# Side-chain swaps in a nanobody against a YokE-like PH domain

The surface covered by this nanobody was largely helical and rich in arginine, with an aspartate and a hydrophobic patch among the positive charges. It belonged to a YokE-like PH domain-containing protein from Gilliamella, and the sequence shown may be one domain of that protein. All structures and binding effects here were computed, and none has been tested by experiment.

Target: MNIETRVKRILVPMVRFKIVKEKKNNTRLGKIFGIYDNSPENDSITICENGISWTTNHNNIYVLFNDIKKTSIEGDKSSENILIYLKNNQIIKLPVRGKNGRFSDIFEFLRFLDRVLSELK

Starting nanobody: QVQLVETGGGLVQPGGSLKLSCAASGSNSRFFYAGWYRQAPGKQRELVATMIREDTTYSEDSVKGRFTISRDNAKNTVYLQMNSLKPEDTAVYYCNAELEDDPDYDYWGQGTQVTVSS

Computed backbone of the complex, before any changes:
Amino acid sequence: MNIETRVKRILVPMVRFKIVKEKKNNTRLGKIFGIYDNSPENDSITICENGISWTTNHNNIYVLFNDIKKTSIEGDKSSENILIYLKNNQIIKLPVRGKNGRFSDIFEFLRFLDRVLSELK
Amino acid sequence: QVQLVETGGGLVQPGGSLKLSCAASGSNSRFFYAGWYRQAPGKQRELVATMIREDTTYSEDSVKGRFTISRDNAKNTVYLQMNSLKPEDTAVYYCNAELEDDPDYDYWGQGTQVTVSS
Repeated sequence: MNIETRVKRILVPMVRFKIVKEKKNNTRLGKIFGIYDNSPENDSITICENGISWTTNHNNIYVLFNDIKKTSIEGDKSSENILIYLKNNQIIKLPVRGKNGRFSDIFEFLRFLDRVLSELK
Repeated sequence: QVQLVETGGGLVQPGGSLKLSCAASGSNSRFFYAGWYRQAPGKQRELVATMIREDTTYSEDSVKGRFTISRDNAKNTVYLQMNSLKPEDTAVYYCNAELEDDPDYDYWGQGTQVTVSS
């Protein structure tokens, strides 16, 4: 599986996504590929080799790709949250607030996550 | 070599319908992702509707309720059903797709013209 290729194809075209060119690692999640700017809230999303992390209410949240069972959008398509269903039956909300014109970035994130999960199986 | 071929465009009156098709050739792989984009003269290409895996679909707000994306796995084809067409829907429509067995590439078709005019 080549997560970096998926990042470059799917996430990089979003205006809010910035590649991290320095060789930086997250201790839990491995190599850092980029950061999605989730302004105005301070919950930007870091995309790593083995998972994703973000901060909400000054708490750090991280999720390994290998711990995810499935993903979906919360409620109807006007929601800003991806629901992450973990293999241990917990559900975590990942907010994605950006838009490209009238189309929400949430769908590109969902596409990215679903492709990654399909390749872990 | 994988190729995407769009068909079904044409000239139609306001309120009419068209069904666009996007067929993948050169592979037996099923679609993982498909998106319909459109580009009007002088405008940037925009995503109109998308399908992720078999069951997850989305349509852009300006076409919601009028356009429906669907697939036929036996024909390895994705469709865009366009109803209640308006002059502002006039554009070249492009298919973009990713296949289940070929995750390193996005494929684009050459486009099909849709013109909505009295």

Residues are numbered sequentially along each chain, not by an antibody scheme. Swapped residues belong to the binder, and the residues they touch belong to the target. Each round modified the running best, initially the starting nanobody.

Round 1. Arginine went in place of both Tyr33 (CDR1) and Glu98 (CDR3), and alanine in place of Ile52 (CDR2). Tyr33 had rested on Arg111, Ile52 on Leu110, Arg111 and Asp114, and Glu98 had formed salt bridges with Arg9, Arg111 and Arg115. The predicted call: much worse. No reliable pose emerged. Added positive charge facing arginines probably caused repulsion, while alanine offered less packing surface.

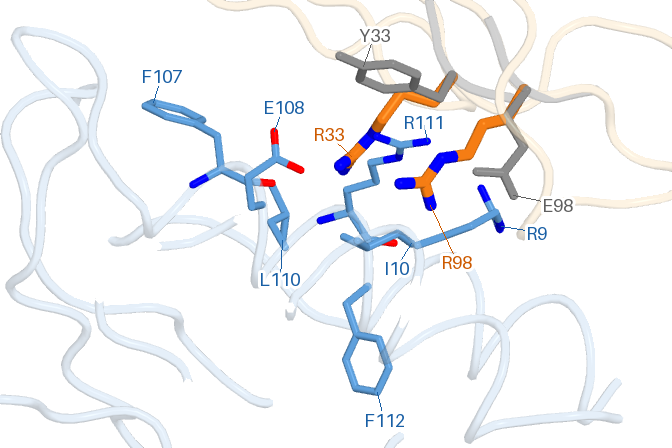
Arginine in place of Glu98 and Tyr33, overlaid on the earlier pose near target Arg9 and Arg111, with old side chains gray, new ones orange and target residues blue. These views use one predicted model apiece and draw its polar contacts as dashes; the text goes by what most predictions agree on, which may be fewer bonds.

Round 2. Tyrosine went in place of Thr56 (CDR2), which had grazed Leu110, and serine in place of Tyr105 (CDR3), which had grazed Arg9. The variant's predicted grip was about as tight as before, and it was not kept. Tyr56 packed against Ser72 and Leu110, and Ser105 still brushed Arg9. The binder's Asp106 lost its salt bridges with Arg9 and Arg111, perhaps offsetting the added packing.

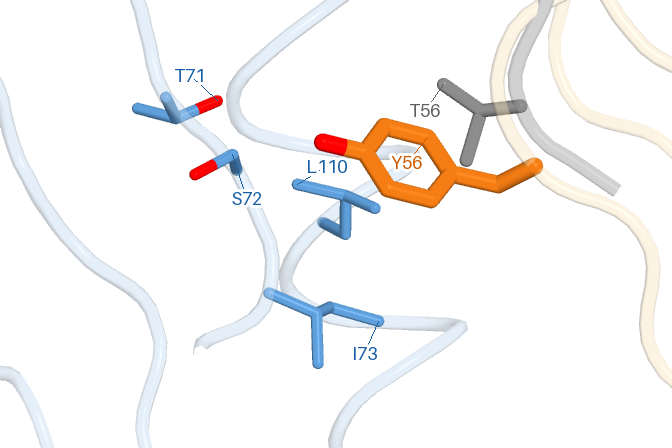
Tyrosine in place of Thr56, beside target Ser72, Ile73 and Leu110.

Round 3. Histidine went in place of Phe32 (CDR1), and tryptophan in place of Pro103 (CDR3). Phe32 had lain against Asp114 and Arg115; Pro103 had touched Arg6, Arg115 and Glu119, with a backbone hydrogen bond to Arg9. For predicted binding, the pair was very harmful. The binder could not be placed with confidence. A smaller, more polar ring at 32 or lost rigidity at 103 may have been responsible.

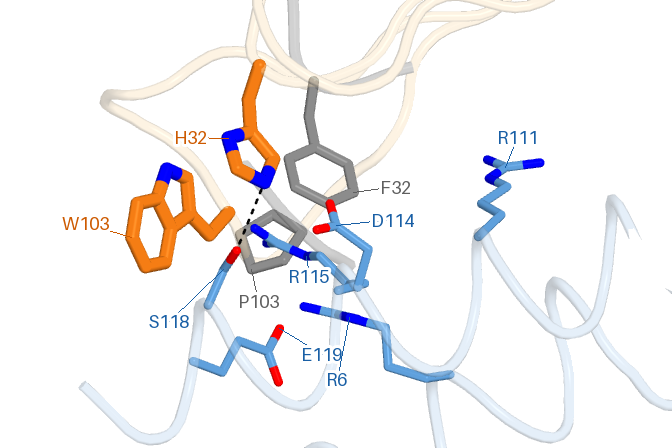
Tryptophan in place of Pro103 and histidine in place of Phe32, near target Arg6, Asp114 and Arg115.

Round 4. The binder received valine in place of Phe32, proline in place of Arg53 (CDR2) and tyrosine in place of Leu99 (CDR3). Phe32 had covered Asp114 and Arg115, Arg53 had paired with Asp114, and Leu99's backbone had hydrogen-bonded to Arg115. The modeled grip was greatly loosened, leaving no credible pose. Removing both a ring and a complementary charge from around Asp114 was a plausible cause.

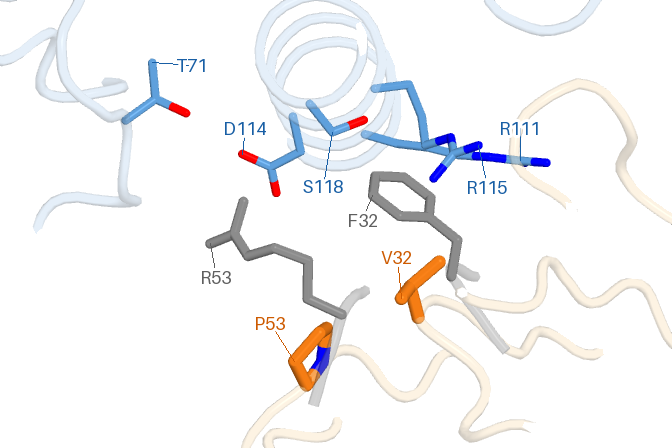
Valine in place of Phe32 and proline in place of Arg53, near target Asp114 and Arg115.

Round 5. Aspartate went in place of Tyr33, which had packed on Arg111, and asparagine in place of Ile52, which had touched Leu110, Arg111 and Asp114. The computed call: much worse. The pose was uncertain. Although aspartate might seem to suit an arginine, these short polar groups probably could not replace the lost packing.

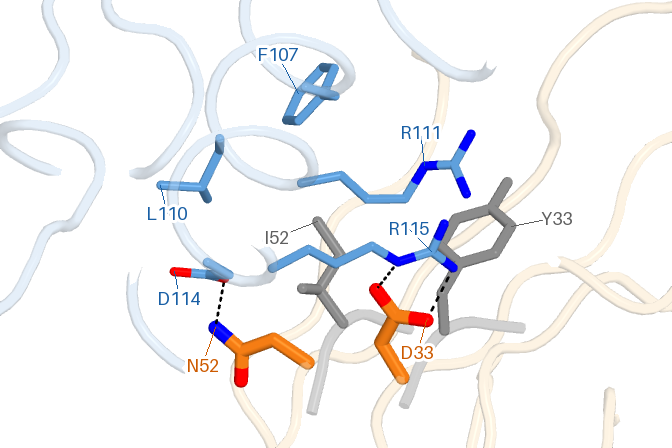
Asparagine in place of Ile52 and aspartate in place of Tyr33, near target Leu110 and Arg111.

Round 6. Isoleucine went in place of Leu99, whose backbone had bonded to Arg115, and glycine in place of Asp106 (CDR3), which had paired with Arg9 and Arg111. The variant's predicted grip was looser than before, and no dependable pose was found. Glycine removed a charge and may have made the loop more flexible, though isoleucine's branching could also have mattered.

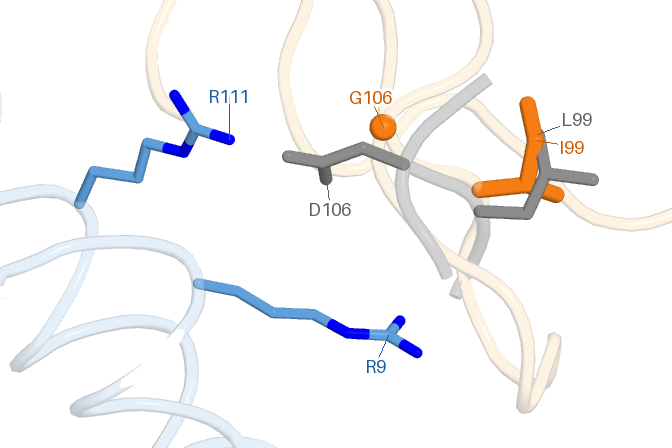
Glycine in place of Asp106 and isoleucine in place of Leu99, near target Arg9 and Arg111.

Round 7. Phenylalanine went in place of Tyr33, which had lain on Arg111, and lysine in place of Leu99, a backbone partner of Arg115. For predicted binding, the swaps were essentially inconsequential, and they were not kept. Both contacts survived. In this pose, the ring at 33 apparently sufficed without its hydroxyl, and a backbone bond at 99 could accommodate a quite different side chain.

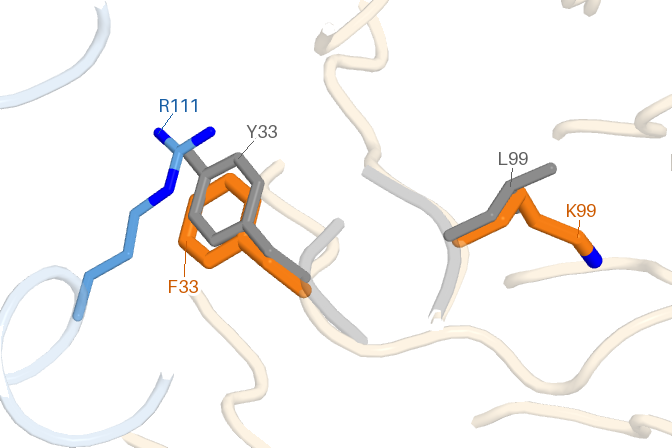
Phenylalanine in place of Tyr33 and lysine in place of Leu99, with target Arg111.

Round 8. The binder received tyrosine in place of both Phe32 and Thr56, and tryptophan in place of Glu100 (CDR3). Phe32 had packed on Asp114 and Arg115, Thr56 had grazed Leu110, and Glu100's backbone had bonded to Arg115. The predicted grip was greatly tightened, and this became the running best. The pose shifted. Tyr32 hydrogen-bonded to Asp114 and the Arg111 backbone, while Tyr56 packed on Ile73, Phe107 and Leu110 and bonded to the Ile73 backbone. Trp100 kept the backbone bond and covered Asp114. Elsewhere, the binder's Tyr33 reached Arg102 and its Ile52 reached Phe103. Rings that combined packing with hydrogen bonding probably suited this mixed surface, but no swap could be credited alone; Tyr56 had brought no net gain in round 2.

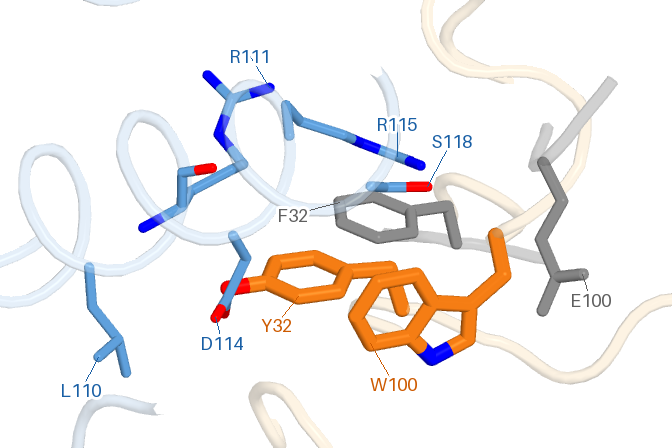
Tyrosine in place of Phe32 and tryptophan in place of Glu100, near target Arg111, Asp114 and Arg115.

Round 9. Valine went in place of Ile52, which now packed on Phe103 and Phe107, and threonine in place of Tyr56, which had spanned Ile73, Phe107 and Leu110. The predicted call: much worse. No convincing pose remained. Both swaps shrank side chains facing the hydrophobic patch, probably leaving it poorly covered, and threonine was likely too short to reach the Ile73 backbone.

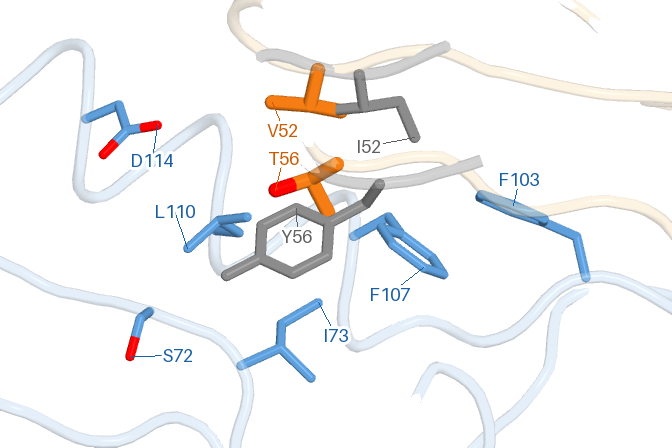
Threonine in place of Tyr56 and valine in place of Ile52, near target Ile73, Phe103 and Phe107.

Round 10. Glutamine went in place of Tyr33, tryptophan in place of Pro103, and threonine in place of Asp104 (CDR3). Tyr33 had engaged Arg102 and Arg111; Pro103 had touched Arg6, Arg9 and Arg115; Asp104 had paired with Arg6. The variant's modeled grip was looser than before. Gln33 touched Phe103 instead, Trp103 spread over Thr5, Arg6, Arg9 and Arg115, and Thr104 kept only a backbone bond to Arg9. The extra bulk apparently did not make up for lost polar contacts.

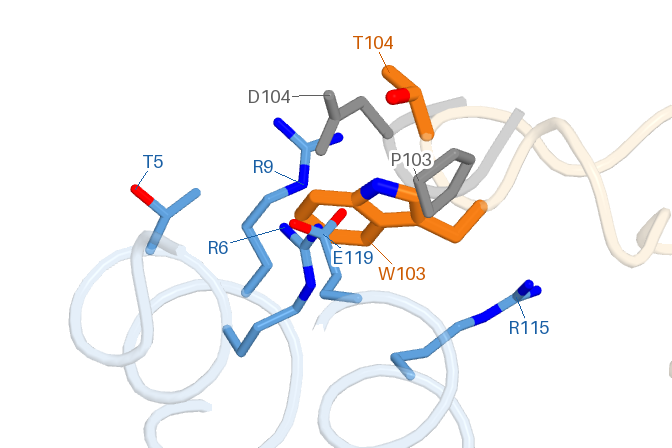
Tryptophan in place of Pro103 and threonine in place of Asp104, near target Thr5, Arg6 and Arg9.

Round 11. Leucine went in place of Ile52, which had touched Phe103 and Phe107, and phenylalanine in place of Tyr56, which had bonded to the Ile73 backbone. For predicted binding, these conservative swaps were very harmful. Leu52 traded Phe103 for Leu110, and Phe56 still packed on Ile73 and Phe107 but lacked the hydrogen bond. The binder's Tyr33 also lost its bond to Arg102. The hydroxyl at 56, the shape at 52, or both probably helped seat the binder.

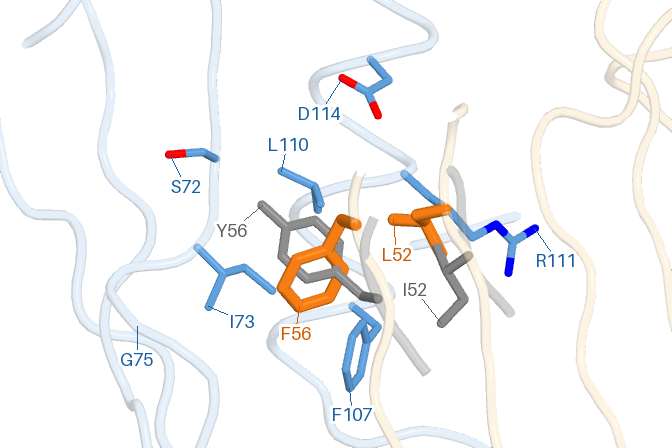
Phenylalanine in place of Tyr56 and leucine in place of Ile52, near target Ile73, Phe107 and Leu110.

Round 12. The binder received phenylalanine in place of Leu99, whose backbone had bonded to Arg115, and serine in place of Tyr105, which had skimmed Arg9. Its predicted grip was tightened, making this the running best. Phe99 kept the backbone bond, Ser105 made no lasting contact, and the binder's Tyr32 lost its bond to the Arg111 backbone. These contacts did not explain the gain.

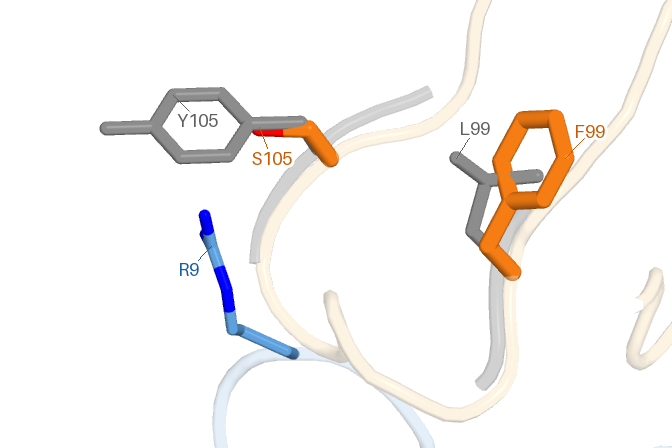
Phenylalanine in place of Leu99 and serine in place of Tyr105, with target Arg9.

Round 13. Lysine went in place of Arg53, proline in place of Ser59 (CDR2), and leucine in place of Pro103. Arg53 had engaged Thr71, Leu110 and Asp114, Ser59 had grazed Lys77, and Pro103 had packed on Arg6 and Arg115. The computed call: much worse. Lys53 reproduced arginine's contacts, but Pro59 made no stable contact, Leu103 left Arg6, and the binder's Tyr33 lost Arg102 and Arg111. Adding one proline and removing another may have reshaped the loops.

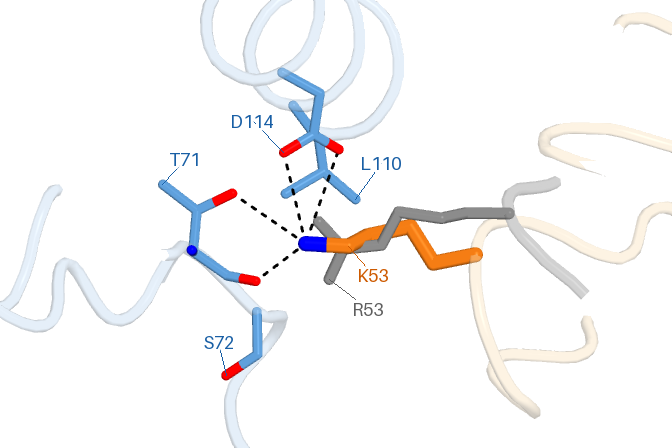
Lysine in place of Arg53, beside target Thr71, Leu110 and Asp114.

Round 14. Lysine went in place of Tyr32, which had packed on Arg111 and bonded to Asp114, and glycine in place of Asp106, which now only brushed Arg102. The variant's predicted grip was far looser than before, with no trustworthy pose. Lysine could in principle pair with Asp114, but it lacked a ring and brought positive charge close to Arg111. Glycine may also have unsettled CDR3.

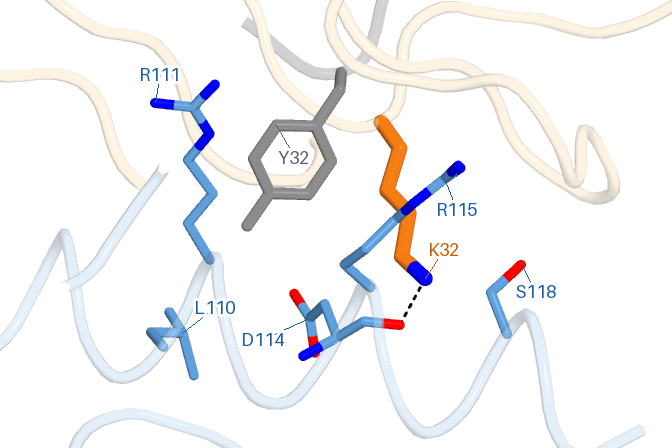
Lysine in place of Tyr32, near target Arg111, Asp114 and Arg115.

Round 15. Serine went in place of Tyr33, which had engaged Arg102 and Arg111, and glutamine in place of Asp104, which had formed salt bridges with Arg6 and Arg9. For predicted binding, the pair was very harmful. Ser33 had no consistent partner, and Gln104 merely skimmed Thr5, Arg6 and Arg9. Serine probably lacked the reach, and glutamine the charge, to hold these arginines.

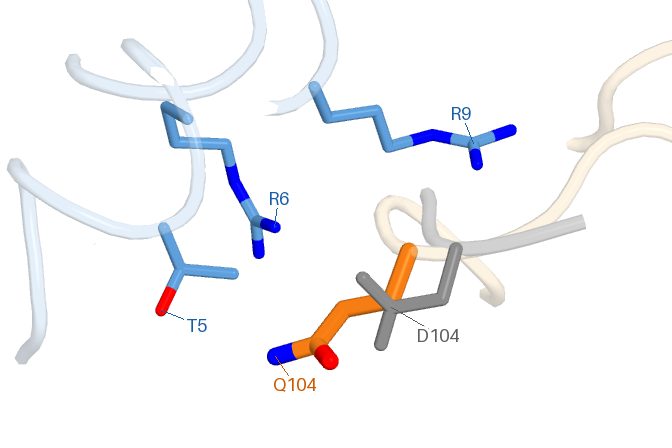
Glutamine in place of Asp104, near target Thr5, Arg6 and Arg9.

Round 16. The binder received alanine in place of Asp102 (CDR3), which had grazed Arg115, and serine in place of Asp104, the partner of Arg6 and Arg9. Its modeled grip was greatly loosened. Ala102 and Ser104 made backbone bonds to Arg115 and Arg9, respectively, but the salt bridges at 104 were gone. The binder's Tyr33 also lost Arg102, and its Ile52 lost Phe103. Removing negative charge from this loop likely weakened its attraction to the arginines.

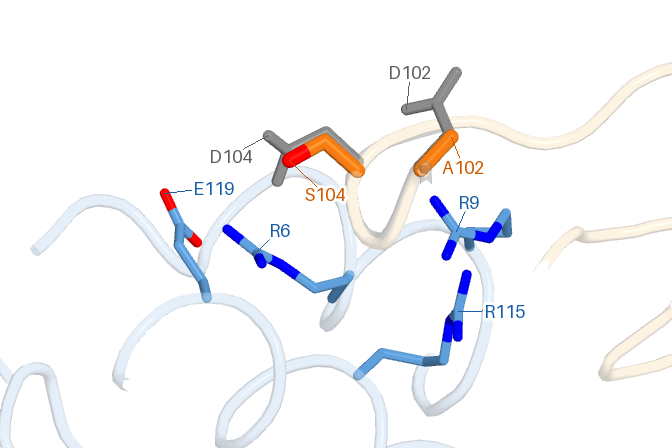
Serine in place of Asp104 and alanine in place of Asp102, with the old binder overlaid on the new pose near target Arg6, Arg9 and Arg115.

Round 17. Serine went in place of Tyr33, tryptophan in place of Arg53, and arginine in place of Thr57 (CDR2). Tyr33 had held Arg102 and Arg111, Arg53 had bonded to Thr71 and Asp114, and Thr57 had brushed Lys77 and Phe107. The predicted call: much worse. No pose was well supported. Losing the ring at 33 and the charge at 53 probably hurt, and Arg57 may have been repelled by the target's Lys77.

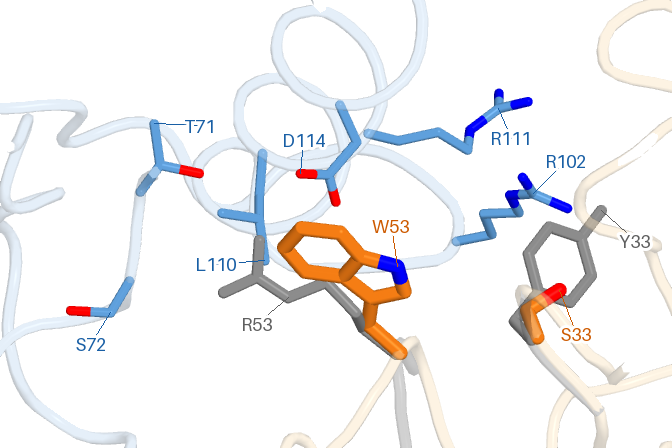
Tryptophan in place of Arg53 and serine in place of Tyr33, overlaid on the earlier pose near target Thr71, Arg102 and Asp114.

Round 18. Tryptophan went in place of both Tyr32, which had engaged Arg111 and Asp114, and Phe99, whose backbone had bonded to Arg115. The variant's predicted grip was far looser than before, and its placement was uncertain. The larger rings may have crowded the interface or the loops, and Trp32 lacked the hydroxyl that probably served Asp114.

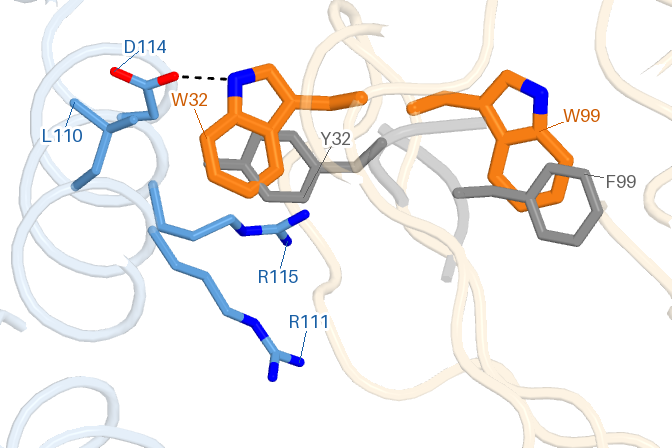
Tryptophan in place of Tyr32 and Phe99, near target Arg111, Asp114 and Arg115.

The best design overall came from round 12 and carried Tyr32, Tyr56, Phe99, Trp100 and Ser105. It was predicted to bind far better than the starting nanobody, with moderate confidence in the modeled interface.

Final nanobody: QVQLVETGGGLVQPGGSLKLSCAASGSNSRFYYAGWYRQAPGKQRELVATMIREDYTYSEDSVKGRFTISRDNAKNTVYLQMNSLKPEDTAVYYCNAEFWDDPDSDYWGQGTQVTVSS

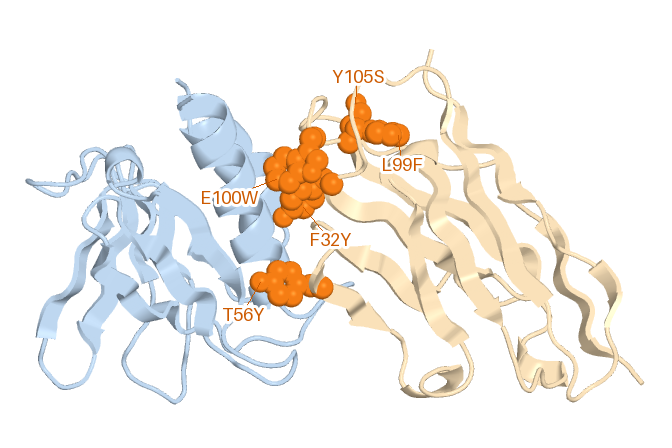
The whole final complex, with the target pale blue, the binder pale orange and side chains that differ from the start as orange spheres.

Since every round combined swaps, the preferences at single positions remained inferences. On the target's hydrophobic patch of Ile73, Phe103, Phe107 and Leu110, the predictions favored the binder's Ile52 and Tyr56, supported by its Leu47 and Thr50. Around the target's Asp114, they favored tyrosine at binder position 32, positive charge at 53 and tryptophan at 100. The target's arginines were best met by Tyr33 against Arg102 and Arg111, Glu98 against Arg111 and Arg115, and Asp104 against Arg6 and Arg9. The binder's Pro103 added packing, while its positions 99 and 100 held Arg115 through the backbone, with phenylalanine preferred at 99 in combination with Ser105.

The predictions disfavored variants that removed acidic residues at binder positions 98, 104 or 106, put positive charge at 32 or 33, shrank 33 or 52, or replaced Pro103. Once the binder was seated in its final pose, even close substitutes for its Tyr32, or for Ile52 and Tyr56 together, appeared only in designs predicted to bind much less well.